# Mutations in a minibinder against a Nonomuraea STAS domain-containing protein

Target, a STAS domain-containing protein from Nonomuraea: MTDRTGGPADVLPMVHPFGLRVRGELDHHGRPALARALAWALRIGEADIHLDLSELTFIDAGGLRLIIGTATDLPPPRRLVLQHAPASVRELLALLGWHLGPGHHLYPVAGESHPHGPDPAPSPPS

Starting minibinder, 84 residues: SDYYKYVKRIIKQGVLNDTDLEFGKTITKKITDKEEVEDLIIEVEKAIEDAKNAPNPSEKDIKILKELKKAIKERLKEVIKENN

Computed backbone of the complex, before any changes:
């Protein structure tokens, strides 16, 4: 099957700046593609990873957790930079304990709650 | 160019997946310098030989590298036409 739904997210590489463009609706269907692209950017790049969210129309908490996980896995001084993050996305990140600095770098705020630690991910809803 | 740099890194990482192929092809299409594309052909041919001679050769890695080589060779033809 080669069906490309018009709504599913796609993820494209960028080079100037290095990173990814995320487009469309990122739900559980798009999550594997986002995970693979983020892992790719972590592995291939040496500098900050820029995520261009200007064409993102929706993202759920699972997708945001993948983004947060990438930020956590980046060795300093590399940071994850969220370009054009909608206010709703920034608010959801804040609920998860993550904020954008002046340069749009994603960072955790000391003492804030993060998603619960090493427990296995809950079963996805059906 | 940065495009050349990232394709070269993909080629040299030693273990490849379908994202490397997809993104490697996308980035390759943006290289405009003939010498850079020629160098990538040399690099990918070397990587294929190294993969075939590895202690546990990966048919997946070899297949991905061959697909990348095909895309890079096609890009060389395009760059030559653009320079004419």
């Amino acid at each position: 099957m080669t069906d490309r739904t018009g709504g599913p997210a796609d993820v494209l590489p960028m080079v100037h700046p290095f990173g990814l463009r995320v487009r469309g609706e990122l739900d559980h269907h798009g999550r594997p593609a986002l995970a693979r692209a983020l892992a790719w950017a972590l592995r291939i790049g040496e500098a900050d990873i820029h995520l261009d969210l200007s064409e993102l129309t929706f993202i759920d908490a699972g997708g945001l957790r993948l983004i947060i996980g990438t930020a956590t896995d980046l060795p300093p001084p590399r940071r994850l930079v969220l370009q054009h993050a909608p206010a709703s996305v920034r608010e959801l990140l804040a609920l998860l304990g993550w904020h954008l600095g002046p340069g749009h770098h994603l960072y955790p705020v000391a003492g804030e709650s993060h998603p619960h630690g090493p427990d296995p991910a809950p079963s996805p809803p059906s | 160019s940065d495009y050349y740099k990232y394709v070269k890194r993909i080629i040299k990482q030693g273990v490849l997946n379908d994202t490397d192929l997809e993104f490697g092809k996308t980035i390759t299409k943006k290289i405009t310098d003939k010498e850079e594309v020629e160098d990538l052909i040399i690099e990918v041919e070397k990587a294929i030989e190294d993969a075939k001679n590895a202690p546990n050769p990966s048919e997946k890695d070899i297949k991905i590298l061959k697909e990348l080589k095909k895309a890079i060779k096609e890009r060389l033809k395009e760059v030559i036409k653009e320079n004419n």

The site on the target combined strand residues V11, P13 and L20, helical residues R36, A37, W40, R43 and I44, and loop residues V15, H16, F18 and E46. The binder's first helix ran past target V15, F18 and I44, while its second lay across target P13 and W40.

All structures and effects on binding were computed, not measured. Each mutant was made from and compared with the baseline, the best design up to that point.

## Mutant 1: F23V

F23V ranked far worse than the starting design. In the binder's second helix, F23 had rested against target P13, L20, A37 and W40. With valine, the binder could not be placed reliably, probably because so short a side chain could not span this hydrophobic patch.

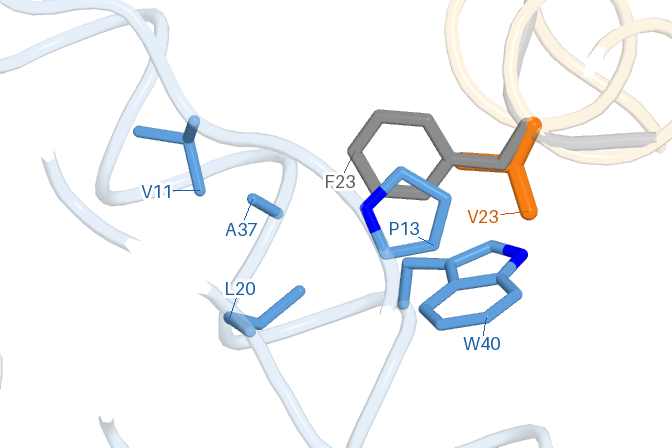
F23V overlaid on the baseline pose, with the old side chain gray, the new one orange, and target V11, P13, L20, A37 and W40 blue. In every panel, a dashed line is a polar contact in that particular model; some don't hold up in repeat predictions, and the text doesn't count them.

## Mutant 2: Q13E/F23R

Predicted affinity fell sharply with Q13E/F23R, and no dependable complex emerged. Binder Q13 had hydrogen-bonded to target R43, a partner that glutamate could in principle suit. Putting charged arginine among the ring's nonpolar neighbors seemed the likelier problem, although the two effects were not separated.

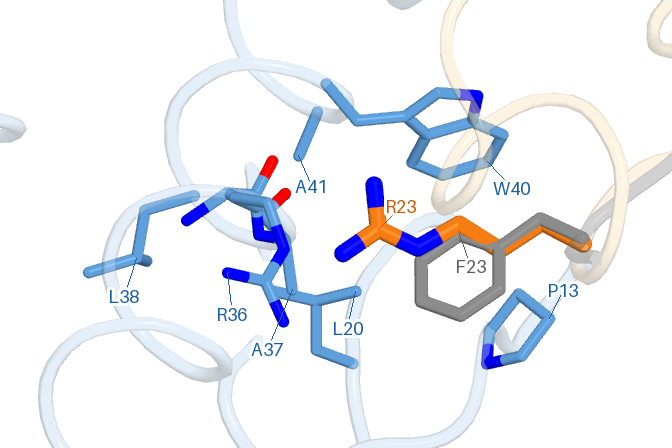
F23R overlaid on the baseline pose, near target P13, L20, R36, A37 and W40.

## Mutant 3: F23L

F23L scored far below the baseline, leaving the binding mode uncertain. Leucine is hydrophobic and longer than valine but lacks a flat face, which suggested that the surface around target P13 and W40 required a particular shape as well as nonpolar character.

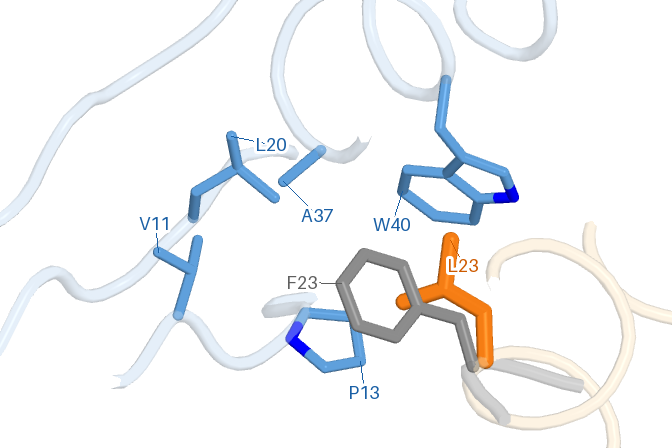
F23L superimposed on the baseline pose beside target P13, L20, A37 and W40.

## Mutant 4: I10L/F23I

The calculation strongly disfavored I10L/F23I and found no convincing placement. Binder I10, in the first helix, had contacted target W40 and I44. Leucine changed the branching there while isoleucine removed the ring at binder position 23, so two neighbors of target W40 were altered at once.

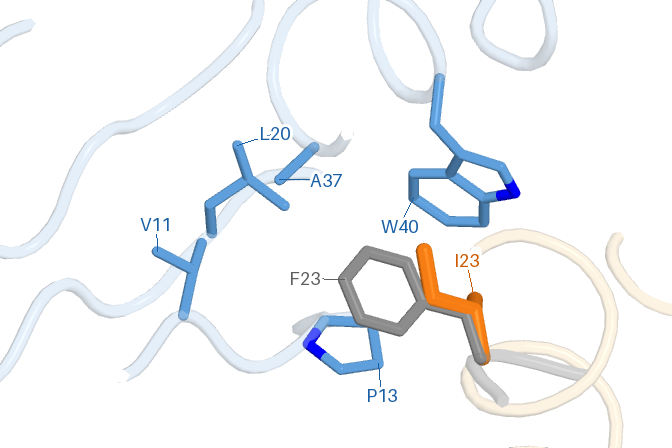
F23I from the double mutant, overlaid on the baseline pose near target P13, L20, A37 and W40.

## Mutant 5: R9H

R9H was expected to reduce affinity. Binder R9 had formed a salt bridge with target E46 and a hydrogen bond to the backbone of target I44. Histidine, shorter and mostly uncharged, kept no steady contact. The binder shifted and its I10 lost touch with target I44, suggesting that arginine had anchored the first helix.

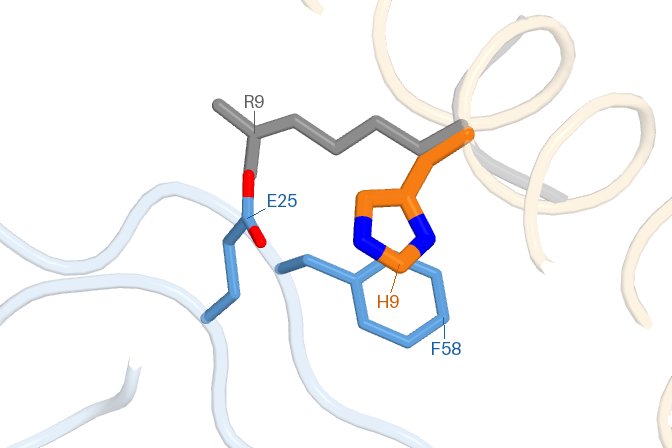
R9H with the old binder overlaid on the new pose, near target E25 and F58.

## Mutant 6: F23I

On its own, F23I ranked far worse and gave no reliable binding geometry. Replacing the ring that had met target P13, L20, A37 and W40 was therefore sufficient for a large predicted loss, and the effect of the earlier I10L remained unknown.

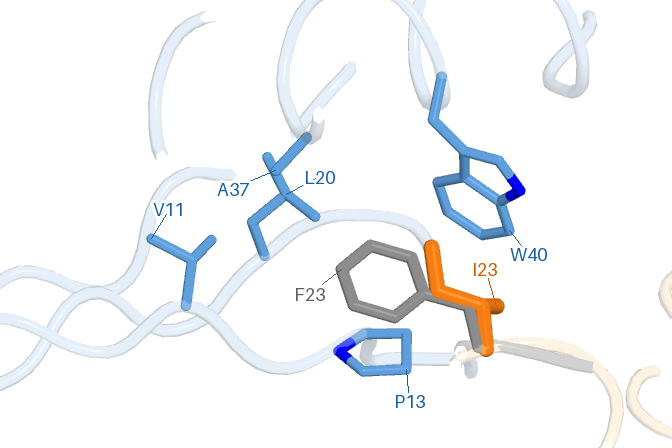
F23I placed on the baseline pose among target V11, P13, L20, A37 and W40.

## Mutant 7: D2S/Y6K

D2S/Y6K scored far below the baseline, with no well-defined complex. Binder D2 had touched target V15 and hydrogen-bonded to H16, while binder Y6 had lain against target V15, F18 and I44. Serine may have lost the hydrogen bond, and lysine may have brought charge onto a nonpolar surface.

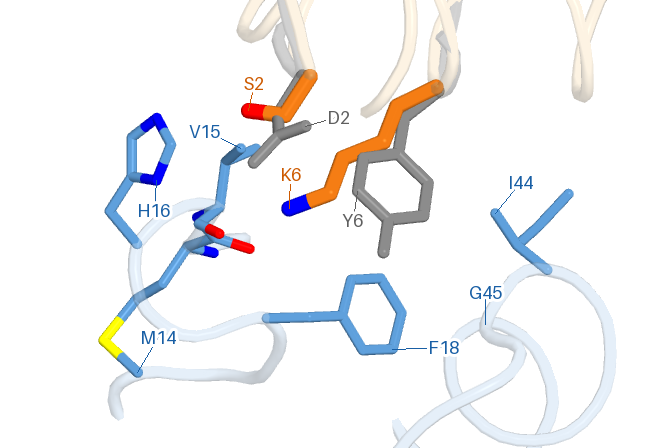
D2S/Y6K overlaid on the baseline pose beside target V15, H16, F18 and I44.

## Mutant 8: Y3I/N17D

With Y3I/N17D, predicted affinity fell steeply and the binder's position became uncertain. Binder Y3 had covered target V15 and H16, whereas N17, in a binder loop, had only grazed target R43. Losing the tyrosine was a plausible cause, but an effect on the loop could not be excluded.

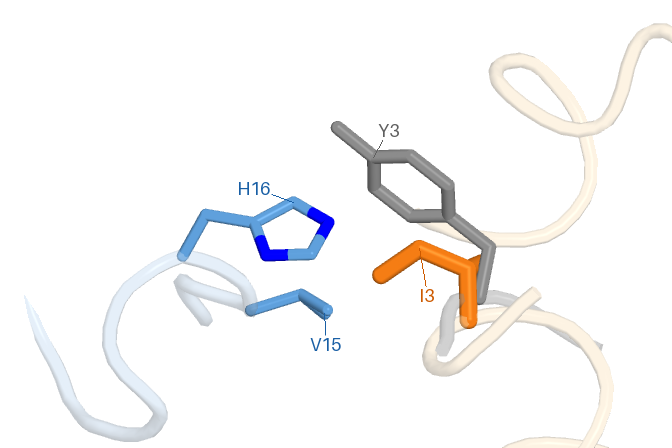
Y3I superimposed on the baseline pose next to target V15 and H16.

## Mutant 9: Y6F/F23Y

Y6F/F23Y ranked worse than the baseline. Binder F6 retained target V15 and F18 but lost I44. Binder Y23 gained a hydrogen bond to the backbone of target V11 but left L20. Packing also lapsed between binder R9 and target E46, and between binder I10 and target W40. These losses apparently outweighed the new bond.

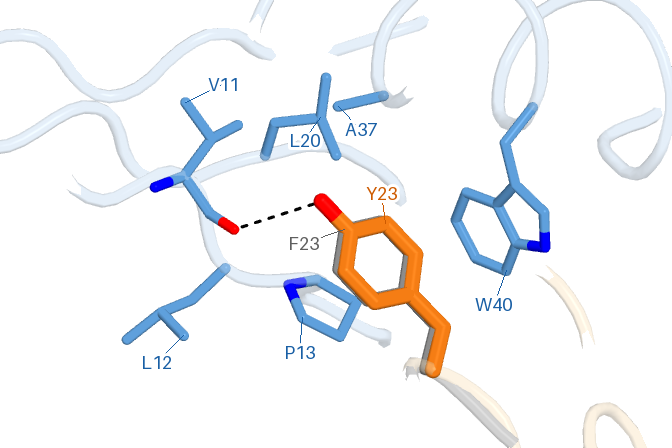
F23Y with target V11, P13, L20, A37 and W40.

## Mutant 10: Y6V

Y6V ranked far better and became the baseline. Like tyrosine, binder V6 contacted target V15 and F18, but it met W40 in place of I44. Binder D2 no longer leaned on target V15. A compact nonpolar side chain probably fitted this part of the site more comfortably than a bulky ring.

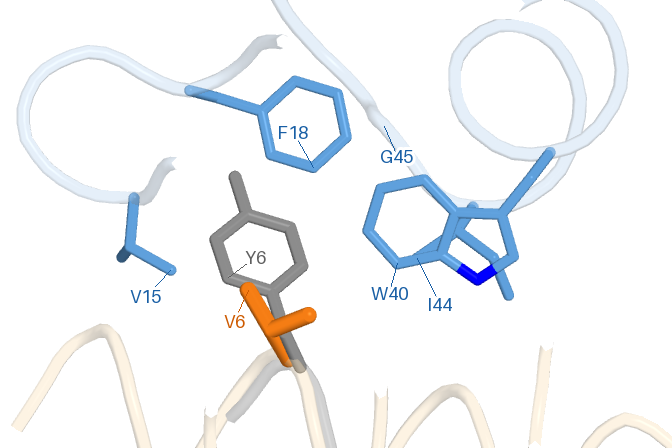
Y6V with target V15, F18, W40 and I44.

## Mutant 11: F23I

In the V6 background, F23I was again strongly disfavored by the calculation, and no trustworthy placement emerged. The change in the first helix evidently could not make up for removing the ring from target P13, L20, A37 and W40.

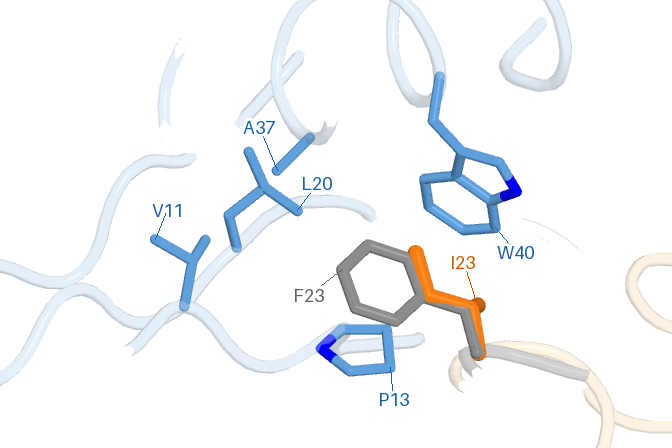
F23I overlaid on the baseline pose beside target P13, L20, A37 and W40.

## Mutant 12: V6Y/D39S

V6Y/D39S scored below the baseline. The restored tyrosine exchanged target W40 for I44, and binder D2 regained target V15. Binder position 39, in the third helix, made no lasting target contact as either residue, so reversing Y6V was the likelier cause.

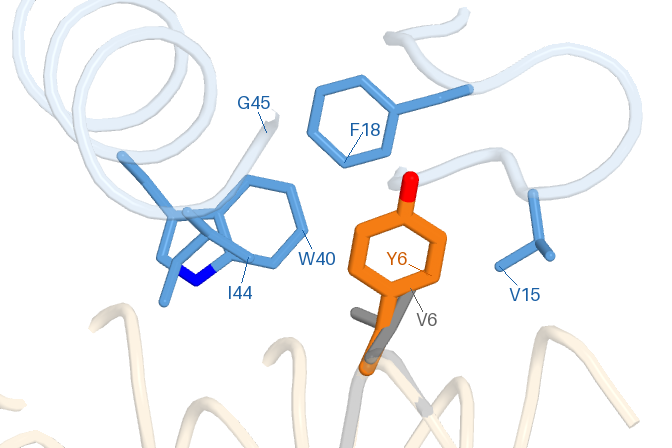
V6Y with target V15, F18, W40 and I44.

## Mutant 13: Y3M

Y3M was expected to reduce affinity greatly. Methionine kept the contact with target V15 but lost H16, and the hydrogen bond from binder D2 to that histidine also disappeared. In this background, a flexible side chain may have supported the start of the helix less well than the ring had.

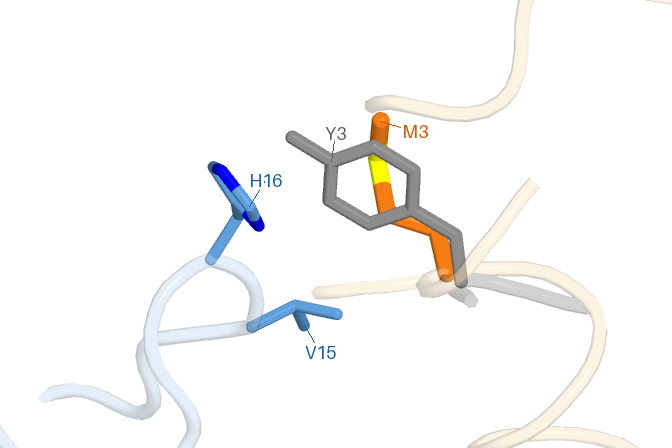
Y3M beside target V15 and H16.

## Mutant 14: K30Q/L65K

Predicted affinity rose with K30Q/L65K, and both mutations joined V6 in the baseline. Binder position 30 lay in the second helix and position 65 in the fourth. Neither engaged the target steadily before or after, so the contacts did not explain the gain, and neither mutation could be credited alone.

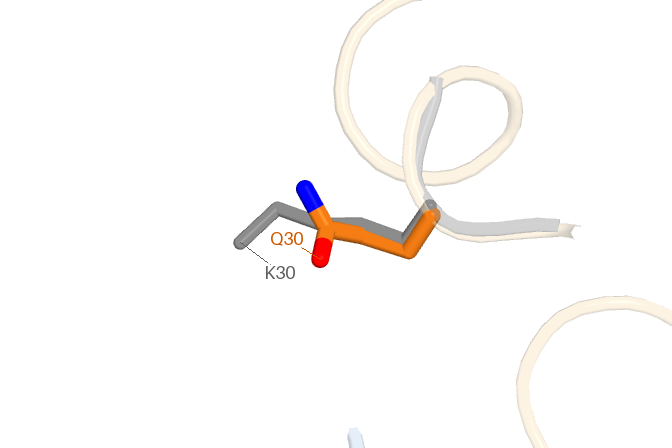
K30Q, with no target residue near enough to be drawn.

## Mutant 15: T19I

T19I ranked about level with the baseline and was not kept. Binder T19, in the second helix, had touched target W40, and isoleucine reached target R36 and A37 as well. The wider contact brought no clear predicted benefit.

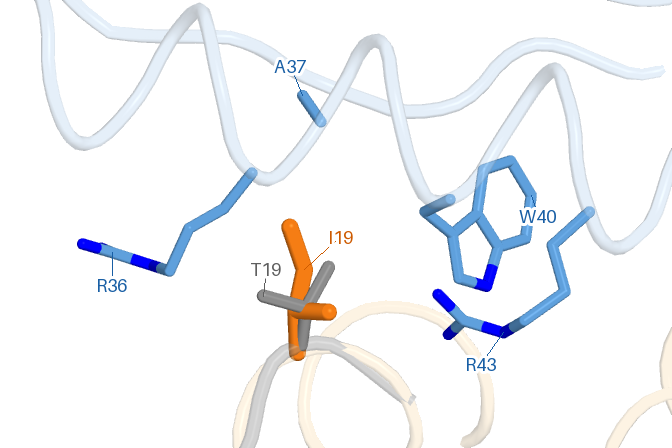
T19I with target R36, A37, W40 and R43.

## Mutant 16: I10E/F23Y

I10E/F23Y left predicted affinity essentially unchanged, and the baseline stood. Binder E10 stayed against target I44 and hydrogen-bonded to W40, while binder D20 lost its own bond to that tryptophan. Binder Y23 bonded to the backbone of target V11, this time keeping L20. Because tryptophan has a single ring NH, the glutamate probably just replaced one partner with another.

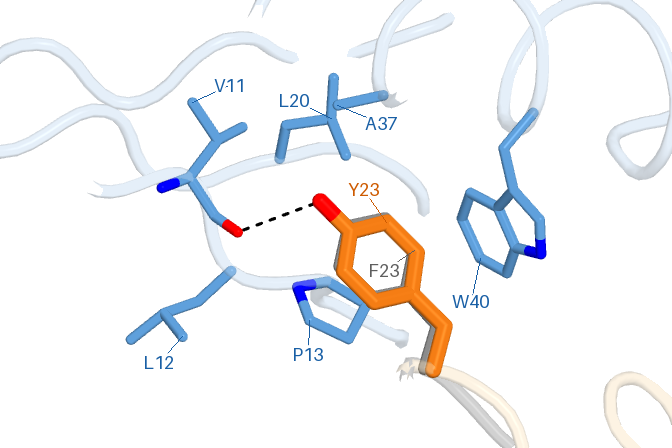
F23Y among target V11, P13, L20, A37 and W40.

## Mutant 17: F23W

F23W ranked worse than the baseline. Tryptophan kept the phenylalanine's partners and added target V11 and L12, but binder T26 lost contact with target P13. The larger ring may have crowded the site and displaced the next turn of the helix.

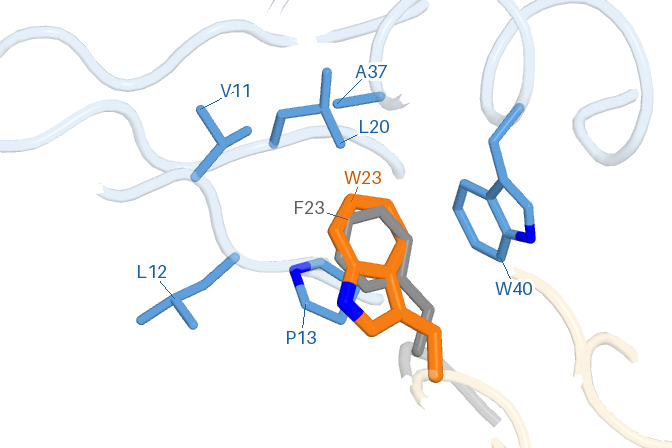
F23W with target V11, L12, P13, L20, A37 and W40.

## Mutant 18: Y3V/N17E

Y3V/N17E scored about the same as the baseline and was not carried forward. In this baseline, binder Y3 contacted only target V15, which valine also reached. Binder E17 turned a glancing contact with target R43 into a salt bridge. Both mutations may have been neutral, or a gain may have offset a loss.

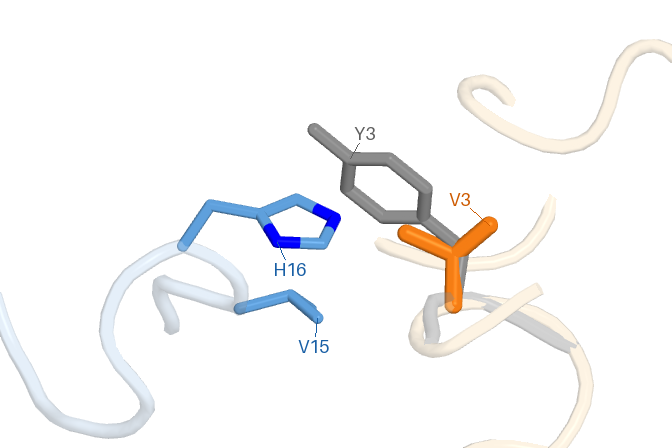
Y3V beside target V15 and H16.

## Mutant 19: V6S/I27V

The calculation heavily disfavored V6S/I27V and could not settle on a complex. Binder V6 had met target V15, F18 and W40, and binder I27 had met target P13, V15 and W40. Polar serine and shorter valine probably thinned the nonpolar cover from both helices, though their shares were unresolved.

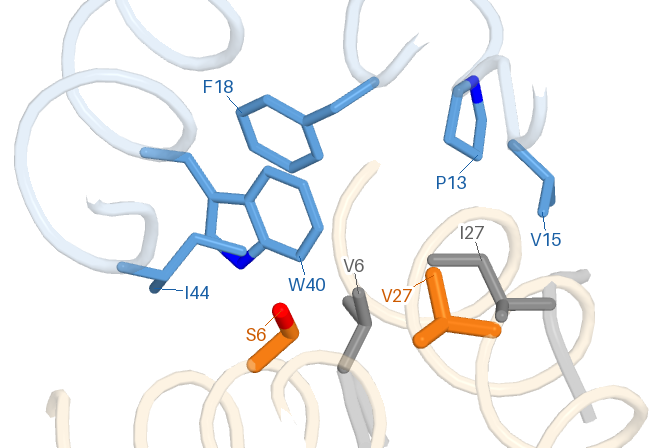
V6S/I27V with target P13, V15, F18, W40 and I44.

## The final design: Y6V/K30Q/L65K

The best design overall was mutant 14, which carried Y6V/K30Q/L65K. It ranked far better than the start, and its interface was predicted with confidence.

Final sequence: SDYYKVVKRIIKQGVLNDTDLEFGKTITKQITDKEEVEDLIIEVEKAIEDAKNAPNPSEKDIKIKKELKKAIKERLKEVIKENN

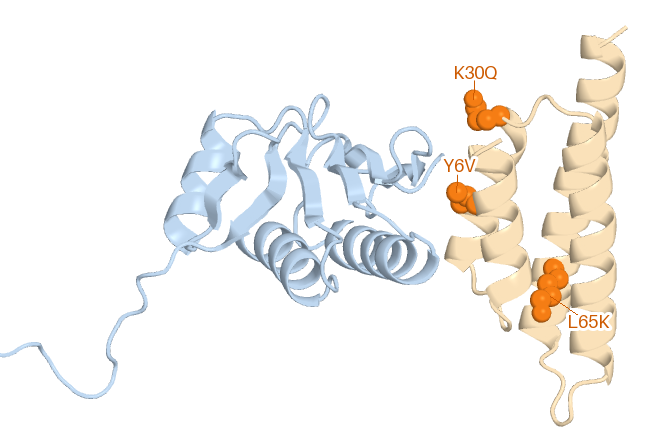
The final complex, with the target pale blue, the binder pale orange and the side chains changed by Y6V/K30Q/L65K as orange spheres.

## What the target wants from a binder

The predictions favored a hydrophobic center shared between two binder helices. Position 23 did best with a single aromatic ring against target P13, L20, A37 and W40: phenylalanine was retained, and tyrosine was tolerated in one pairing. At binder position 6, compact, nonpolar valine was preferred against target V15, F18 and W40. Binder Y3, I10, T19, T26 and I27 completed the packing.

At the rim, the favored design paired binder R9 with target E46 and the I44 backbone, binder Q13 and D20 with target R43, and binder D20 with target W40.

The predictions argued against aliphatic residues or tryptophan at binder position 23, histidine at 9 and methionine at 3. Arginine at 23 and lysine or serine at 6 were also disfavored, though only in double mutants. Overall, the calculations appeared to favor side chains that fitted the surface over those that merely touched more of it.